Mutating a Minibinder Against a HEPN Domain-Containing Protein

The target is a bacterial HEPN domain-containing protein: MNDVRPERAWFEKADQDLEMARRALGPEKPLPGMACYHAQQCAEKYLKGYLIAQSISFRFVHDLVYLTQLCTTQESVFEKLMSAAEILGEYGVTMRYPMEDLEEPDIEAAREAIELAEQVVALVRRVS

The starting binder is: QITEDDYDEPGQRLYTYYFRGQKEKEIEYLKTFSAEDLEFMIEHFQEDFDPEILALIEEVLAAA

Co-folded model of the target and the binder:
């Protein structure tokens, strides 16, 4: 098998999610919920891509805290992302399965989600 | 027999093919699993897998 870098496919799709998040917050008719969702998807794919690159088994779930904890076992610097994982983790559930009693994110929440996703991307790129 | 400890490898490989647009490899890979294993994947990961992936697993299962 000549498949040398499978994590690249994951990073490429994650980069598309980040671009979609940024476009969802465009100047006309912003969609903050979609921006948060794609920011969460970006972070998830980058964390999974890192684990794939390290040949580390992980449960195939959307739990960013769990994924970040696994990454921390390989690089302690990932501990800095635990707060980001907790915040972004809320958006996967909210946007995939909307809850009747939950308020939608506003533009400020979406900007934060994008910034947090960018922190995940930057860290994974730095240690990979 | 797939267990929760084993499912990460099928998910990783399947999604790598999916992200690369390699649908024939997705199907070939899924055909290596028993019907029982395919049912396990559907039952335990329906909230985690994209609908397109679940539909493909169901298609392979129905043809088995």
């Amino acid at each position: 098998m000549n498949d040398v870098r499978p994590e690249r496919a994951w990073f490429e799709k994650a980069d598309q999610d980040l671009e979609m998040a940024r476009r969802a917050l465009g100047p006309e008719k912003p969609l903050p919920g979609m921006a948060c969702y794609h920011a969460q998807q970006c972070a998830e794919k980058y964390l999974k891509g890192y684990l794939i690159a390290q040949s580390i088994s992980f449960r195939f779930v959307h739990d960013l805290v769990y994924l970040t904890q696994l990454c921390t076992t390989q690089e302690s610097v990932f501990e800095k992302l635990m707060s980001a994982a907790e915040i972004l983790g809320e958006y996967g559930v909210t946007m995939r399965y909307p809850m009747e009693d939950l308020e939608e994110p506003d533009i400020e929440a979406a900007r934060e989600a994008i910034e947090l996703a960018e922190q995940v991307v930057a860290l994974v790129r730095r240690v990979s | 027999q797939i267990t929760e400890d084993d499912y990460d490898e099928p998910g990783q490989r399947l999604y790598t093919y999916y992200f690369r647009g390699q649908k024939e490899k997705e199907i070939e890979y899924l055909k290596t699993f028993s019907a029982e294993d395919l049912e396990f994947m559907i039952e335990h990961f329906q909230e985690d897998f994209d609908p397109e992936i679940l539909a493909l697993i169901e298609e392979v299962l129905a043809a088995a």

All structures here are computed, and every change in binding is a prediction rather than a measurement.

Problem: The first round changes the binder's first helix, E to D at position 4 and R to E at position 20. The original residues form salt bridges with target R59 and D3, respectively. What happens?

Solution: Predicted binding holds level. Both bridges disappear, E20 only grazes target P6 and A9, and binder Q12 gains a hydrogen bond to the target's F58 backbone. Neither bridge seems essential, and the start remains the running best.

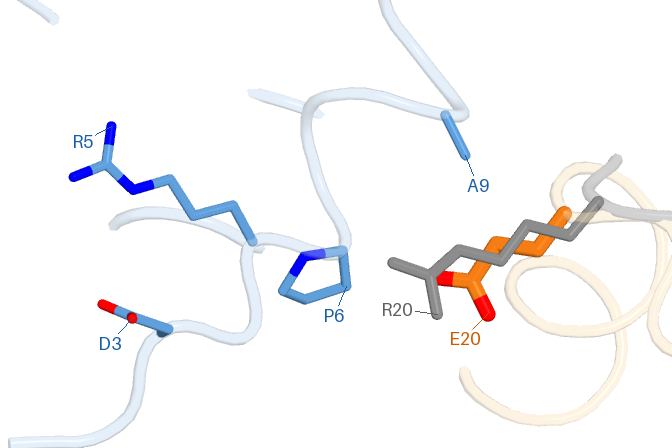
R to E at position 20 near target D3, R5, P6 and A9, with the old side chain gray, the new one orange and target residues blue. The close-ups each come from a single predicted structure, whose polar contacts are dashed; a bond that most other predictions lack is treated as absent in the text.

Problem: Binder E58, in the fourth helix, has no lasting contact with the target. Does E to Q at position 58 matter?

Solution: The mutation is neutral in silico and is set aside. Q58 also stays clear of the target. Binder E4 loses its salt bridge, again at no evident cost.

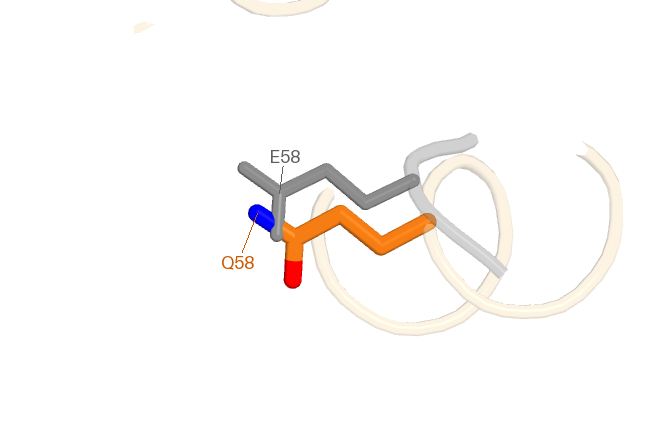
E to Q at position 58, with no target residue near enough to draw.

Problem: Binder loop residue E47 brushes target H62, R96 and Y97. What about E to A at position 47?

Solution: Predicted binding is essentially unchanged, so E stays. A47 just reaches Y97, and binder D8 gains a hydrogen bond to the target's R59 backbone. The glutamate side chain apparently contributes little.

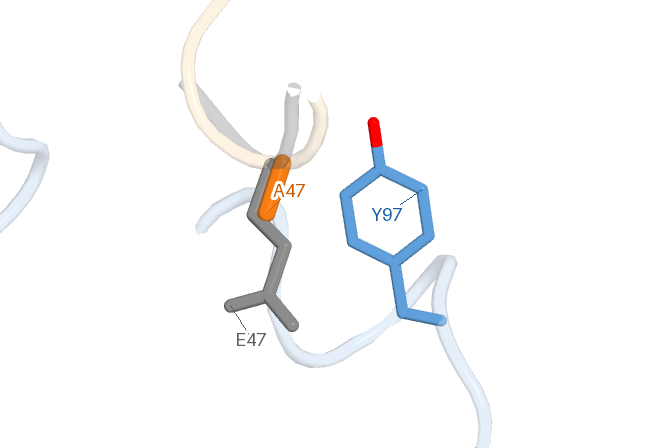
E to A at position 47, beside target Y97.

Problem: In the binder's first helix, D8 rests against target F58. How does D to N at position 8 fare?

Solution: It brings a large predicted gain and becomes the running best. N8 keeps that contact and adds a hydrogen bond to the F58 backbone. Unlike aspartate, asparagine can donate a side-chain hydrogen bond and carries no charge to bury, which probably suits this exposed backbone.

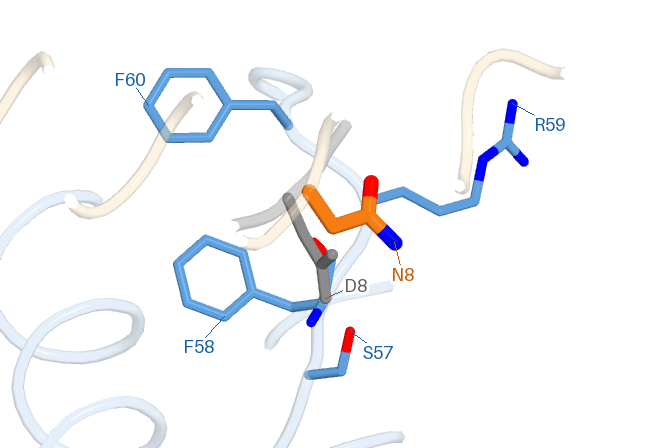
D to N at position 8, with target S57, F58, R59 and F60.

Problem: Binder loop residue F49 lies against target F60. What follows from F to V at position 49?

Solution: The variant underperforms badly in silico and is dropped. V49 makes no sustained target contact, presumably being too short to replace the ring.

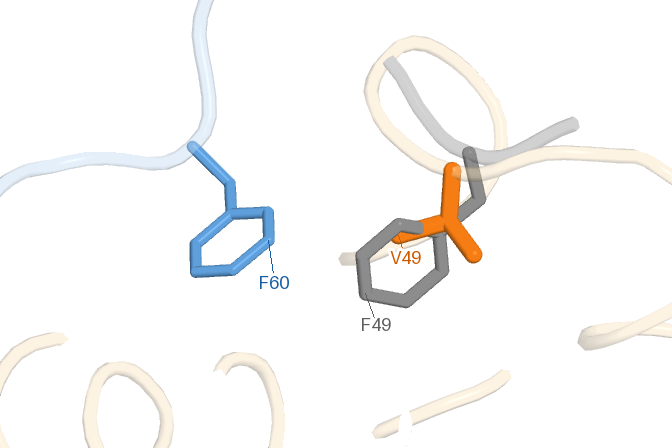
F to V at position 49, with target F60.

Problem: G11, in the binder's first helix, only skims target F60. What does G to A at position 11 do?

Solution: It is predicted to improve binding and is carried forward. A11 and binder F45 now sit against F60, while N8 contacts target R59 and hydrogen-bonds to the F60 backbone. Binder E47 loses a backbone hydrogen bond to target H62. The added methyl likely fills a gap and may steady the helix.

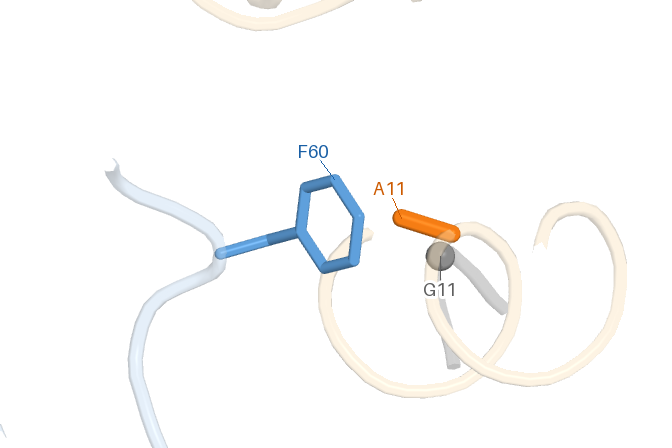
G to A at position 11, beside target F60.

Problem: F19, on the same binder helix, nestles among target A9, W10, K13 and K45. How about F to Y at position 19?

Solution: There is no appreciable predicted change, and F is retained. Y19 meets the same residues, suggesting that the ring does the work and the hydroxyl adds little.

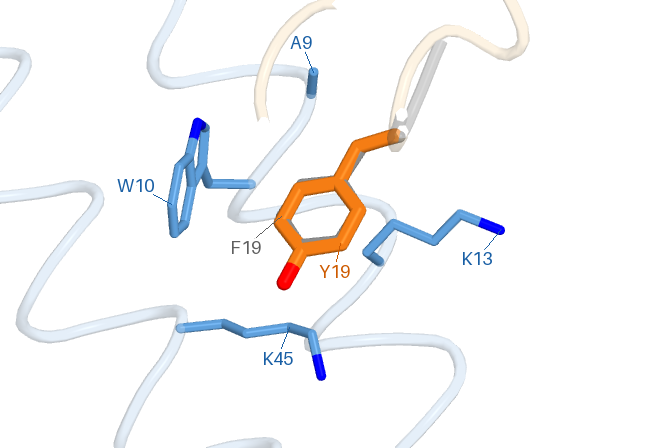
F to Y at position 19, among target A9, W10, K13 and K45.

Problem: Binder Q12, also in the first helix, leans on target F58 and F60. What comes of Q to V at position 12?

Solution: The variant outperforms the running best in silico and replaces it. V12 touches both rings and target I52 as well. A compact hydrophobic side chain plausibly matches this greasy patch better than a polar amide.

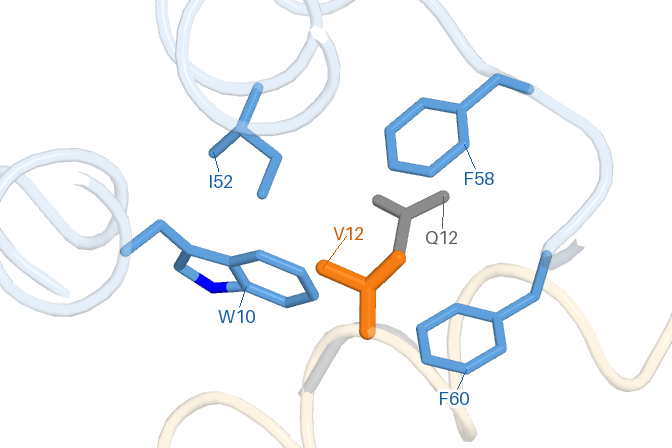
Q to V at position 12, with target W10, I52, F58 and F60.

Problem: This round pairs F to A at position 49 with D to K at position 50, both in a binder loop. F49 contacts target F60, while D50 has no regular partner on the target. What is the result?

Solution: A large predicted loss rules the pair out. A49 leaves F60, and K50 only brushes target Y37 and Q41. New contacts of binder E4 with R59 and D48 with H62 do not compensate. The missing ring is the likely cause, given the valine result, though K50 may contribute.

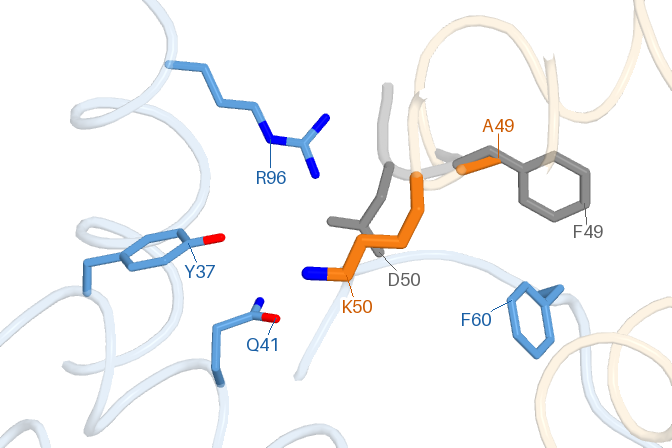
F to A at position 49 and D to K at position 50, with target Y37, Q41, F60 and R96.

Problem: With binder F49 still against target F60, how does F to L at position 49 compare?

Solution: It is predicted to impair binding severely, so F stays. L49 does reach F60, as binder Y7 now does, but binder F45 loses its hold there. Hydrophobic contact alone seems insufficient; the ring's size and flat shape may organize the surrounding cluster.

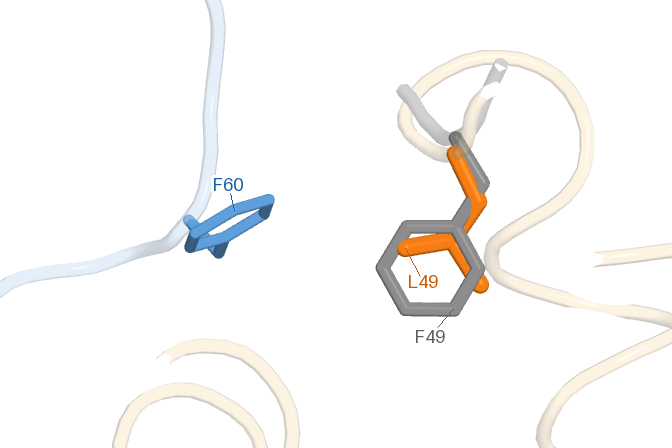
F to L at position 49, next to target F60.

Problem: H44, in the binder's third helix, does not consistently meet the target. What is the effect of H to K at position 44?

Solution: The prediction hardly moves, and the mutation is not kept. K44 finds no partner either, as expected outside the interface.

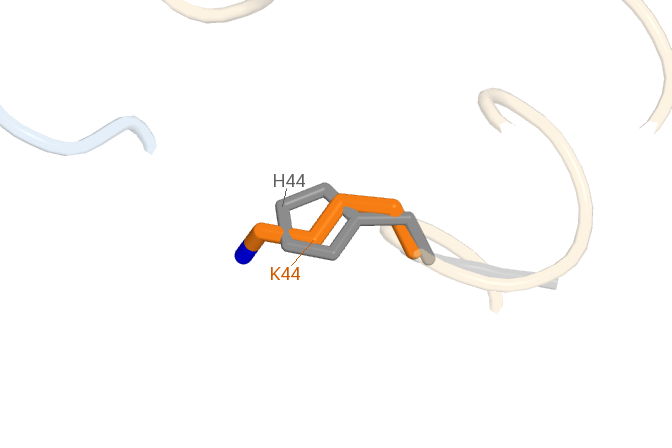
H to K at position 44, with no target residue close enough to show.

Problem: Binder V12 sits against target I52, F58 and F60. Where does V to A at position 12 lead?

Solution: The predicted loss is large, and V remains. A12 retains only I52. Binder F45 also leaves F60, and D48 loses its backbone hydrogen bond to target H62. Alanine is probably too small to span a patch that both glutamine and valine reach across.

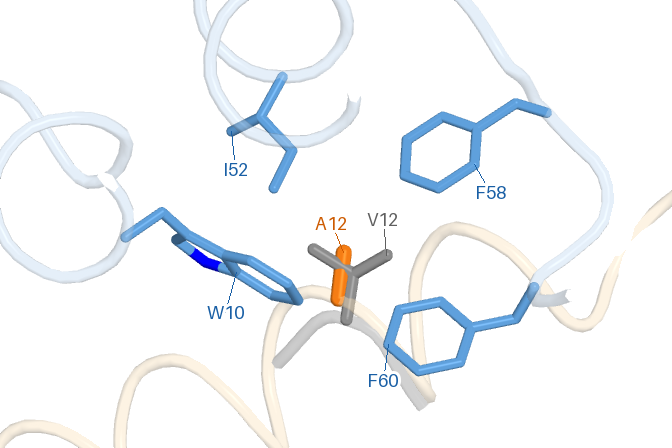
V to A at position 12, with target W10, I52, F58 and F60.

Problem: Binder R20 forms a salt bridge with target D3 and lies against target A9. What happens with R to A at position 20?

Solution: The variant ties with the running best in silico and is not adopted. A20 merely grazes A9, and binder V12 loses contact with F60. The bridge again looks dispensable, perhaps because water competes for these charges.

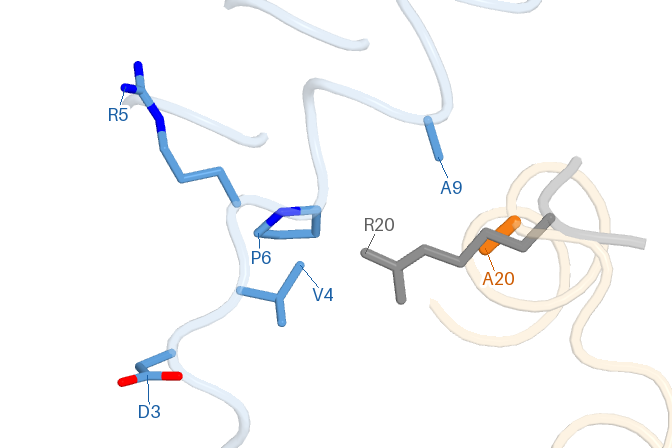
R to A at position 20, near target D3, V4, R5, P6 and A9.

Problem: Binder loop residue F45 touches target F60, and the backbone of binder D48 hydrogen-bonds to target H62. What of F to M at position 45 together with D to Q at position 48?

Solution: The pair yields a predicted gain and becomes the running best. M45 makes no lasting target contact, but Q48 lies against F60 and keeps the backbone bond. Binder E9 gains a hydrogen bond to target S57, and the E47 backbone bonds to H62 again. Longer, uncharged glutamine may suit F60, though neither mutation can be credited alone.

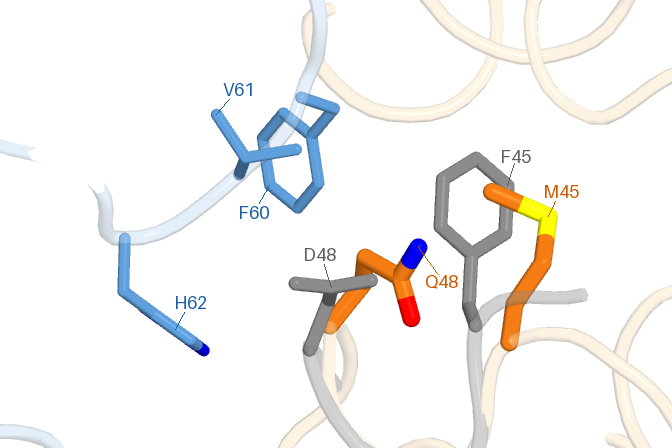
F to M at position 45 and D to Q at position 48, with target F60, V61 and H62.

Problem: Binder E47 now holds target H62 through its backbone. How does E to R at position 47 turn out?

Solution: Predicted binding stays about the same, so E is kept. R47 preserves the bond, although binder R20 loses one to the target's V4 backbone. A main-chain contact would explain why even charge reversal is tolerated.

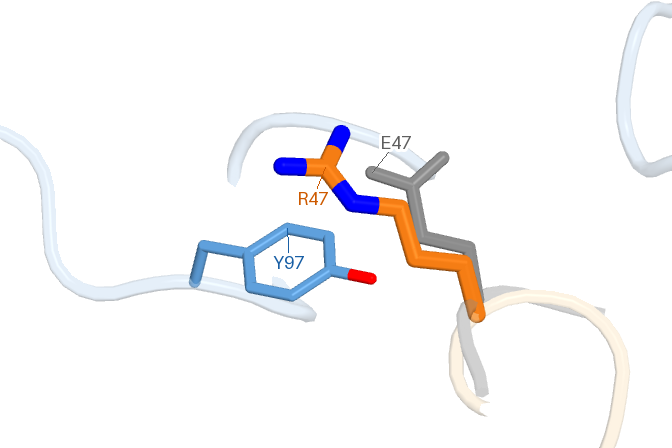
E to R at position 47, beside target Y97.

Problem: E9, in the binder's first helix, hydrogen-bonds to target S57. What does E to N at position 9 bring?

Solution: It underperforms by a wide margin in silico and is discarded. N9 loses the bond and only skims target F58. Asparagine may be too short to reach S57, and it favors helices less than glutamate does.

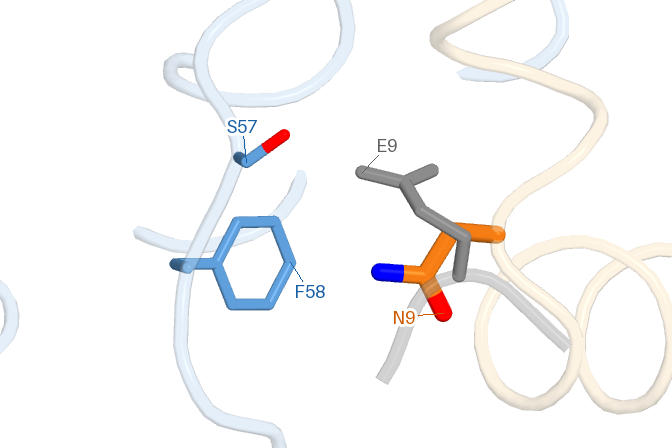
E to N at position 9, with target S57 and F58.

Problem: Binder R20 bridges to target D3 and bonds to the target's V4 backbone, while binder D50 has no stable target contact. How do R to L at position 20 and D to E at position 50 fare together?

Solution: They are predicted to impair binding and are left behind. L20 rests on target A9, and E50 finds no partner. Binder Q48 loses its bond to H62, and F49 leaves F60. Since position 20 tolerated earlier replacements, the disturbed loop may be responsible, but the mutations cannot be separated.

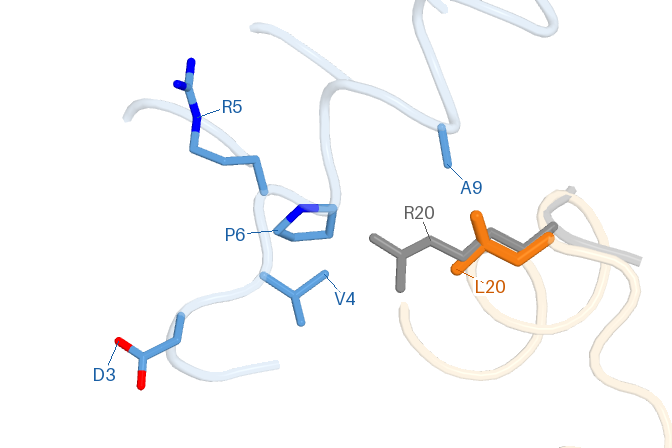
R to L at position 20, near target D3, V4, R5, P6 and A9.

The best design overall carries N8, A11, V12, M45 and Q48. It far outperforms the start in silico, with a confidently modelled interface.

Its sequence is: QITEDDYNEPAVRLYTYYFRGQKEKEIEYLKTFSAEDLEFMIEHMQEQFDPEILALIEEVLAAA

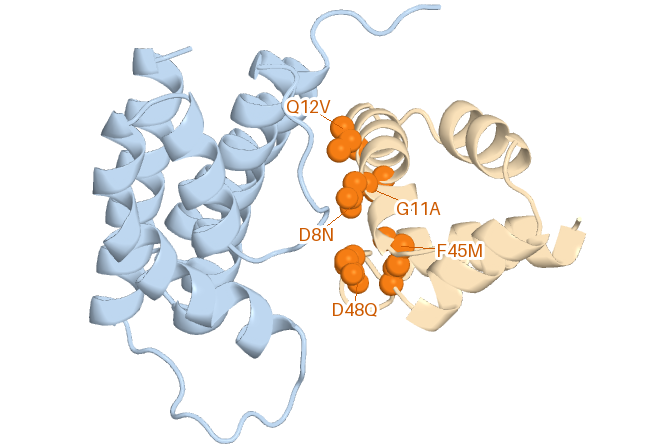
The final complex, with the target pale blue, the binder pale orange and side chains that differ from the start as orange spheres.

The predictions favor a binder that surrounds target F58 and F60. On its first helix, that means a neutral hydrogen-bond donor at position 8, alanine at 11, a hydrophobic side chain as large as valine at 12, and glutamate at 9 to reach target S57. Further along, binder Y15, T16 and an aromatic ring at 19 cover the target helix around W10, although 15 and 16 are untested. In the loop, the predictions favor phenylalanine at 49 and, as a pair, M45 with Q48, while the backbone at 47 and 48 bonds to target H62.

The changes they disfavor most are smaller aliphatic residues at 49, alanine at 12, asparagine at 9 and aspartate at 8. The binder's salt bridges from 4 and 20 appear optional, and the charge changes tried at 44, 47 and 58 bring no predicted benefit.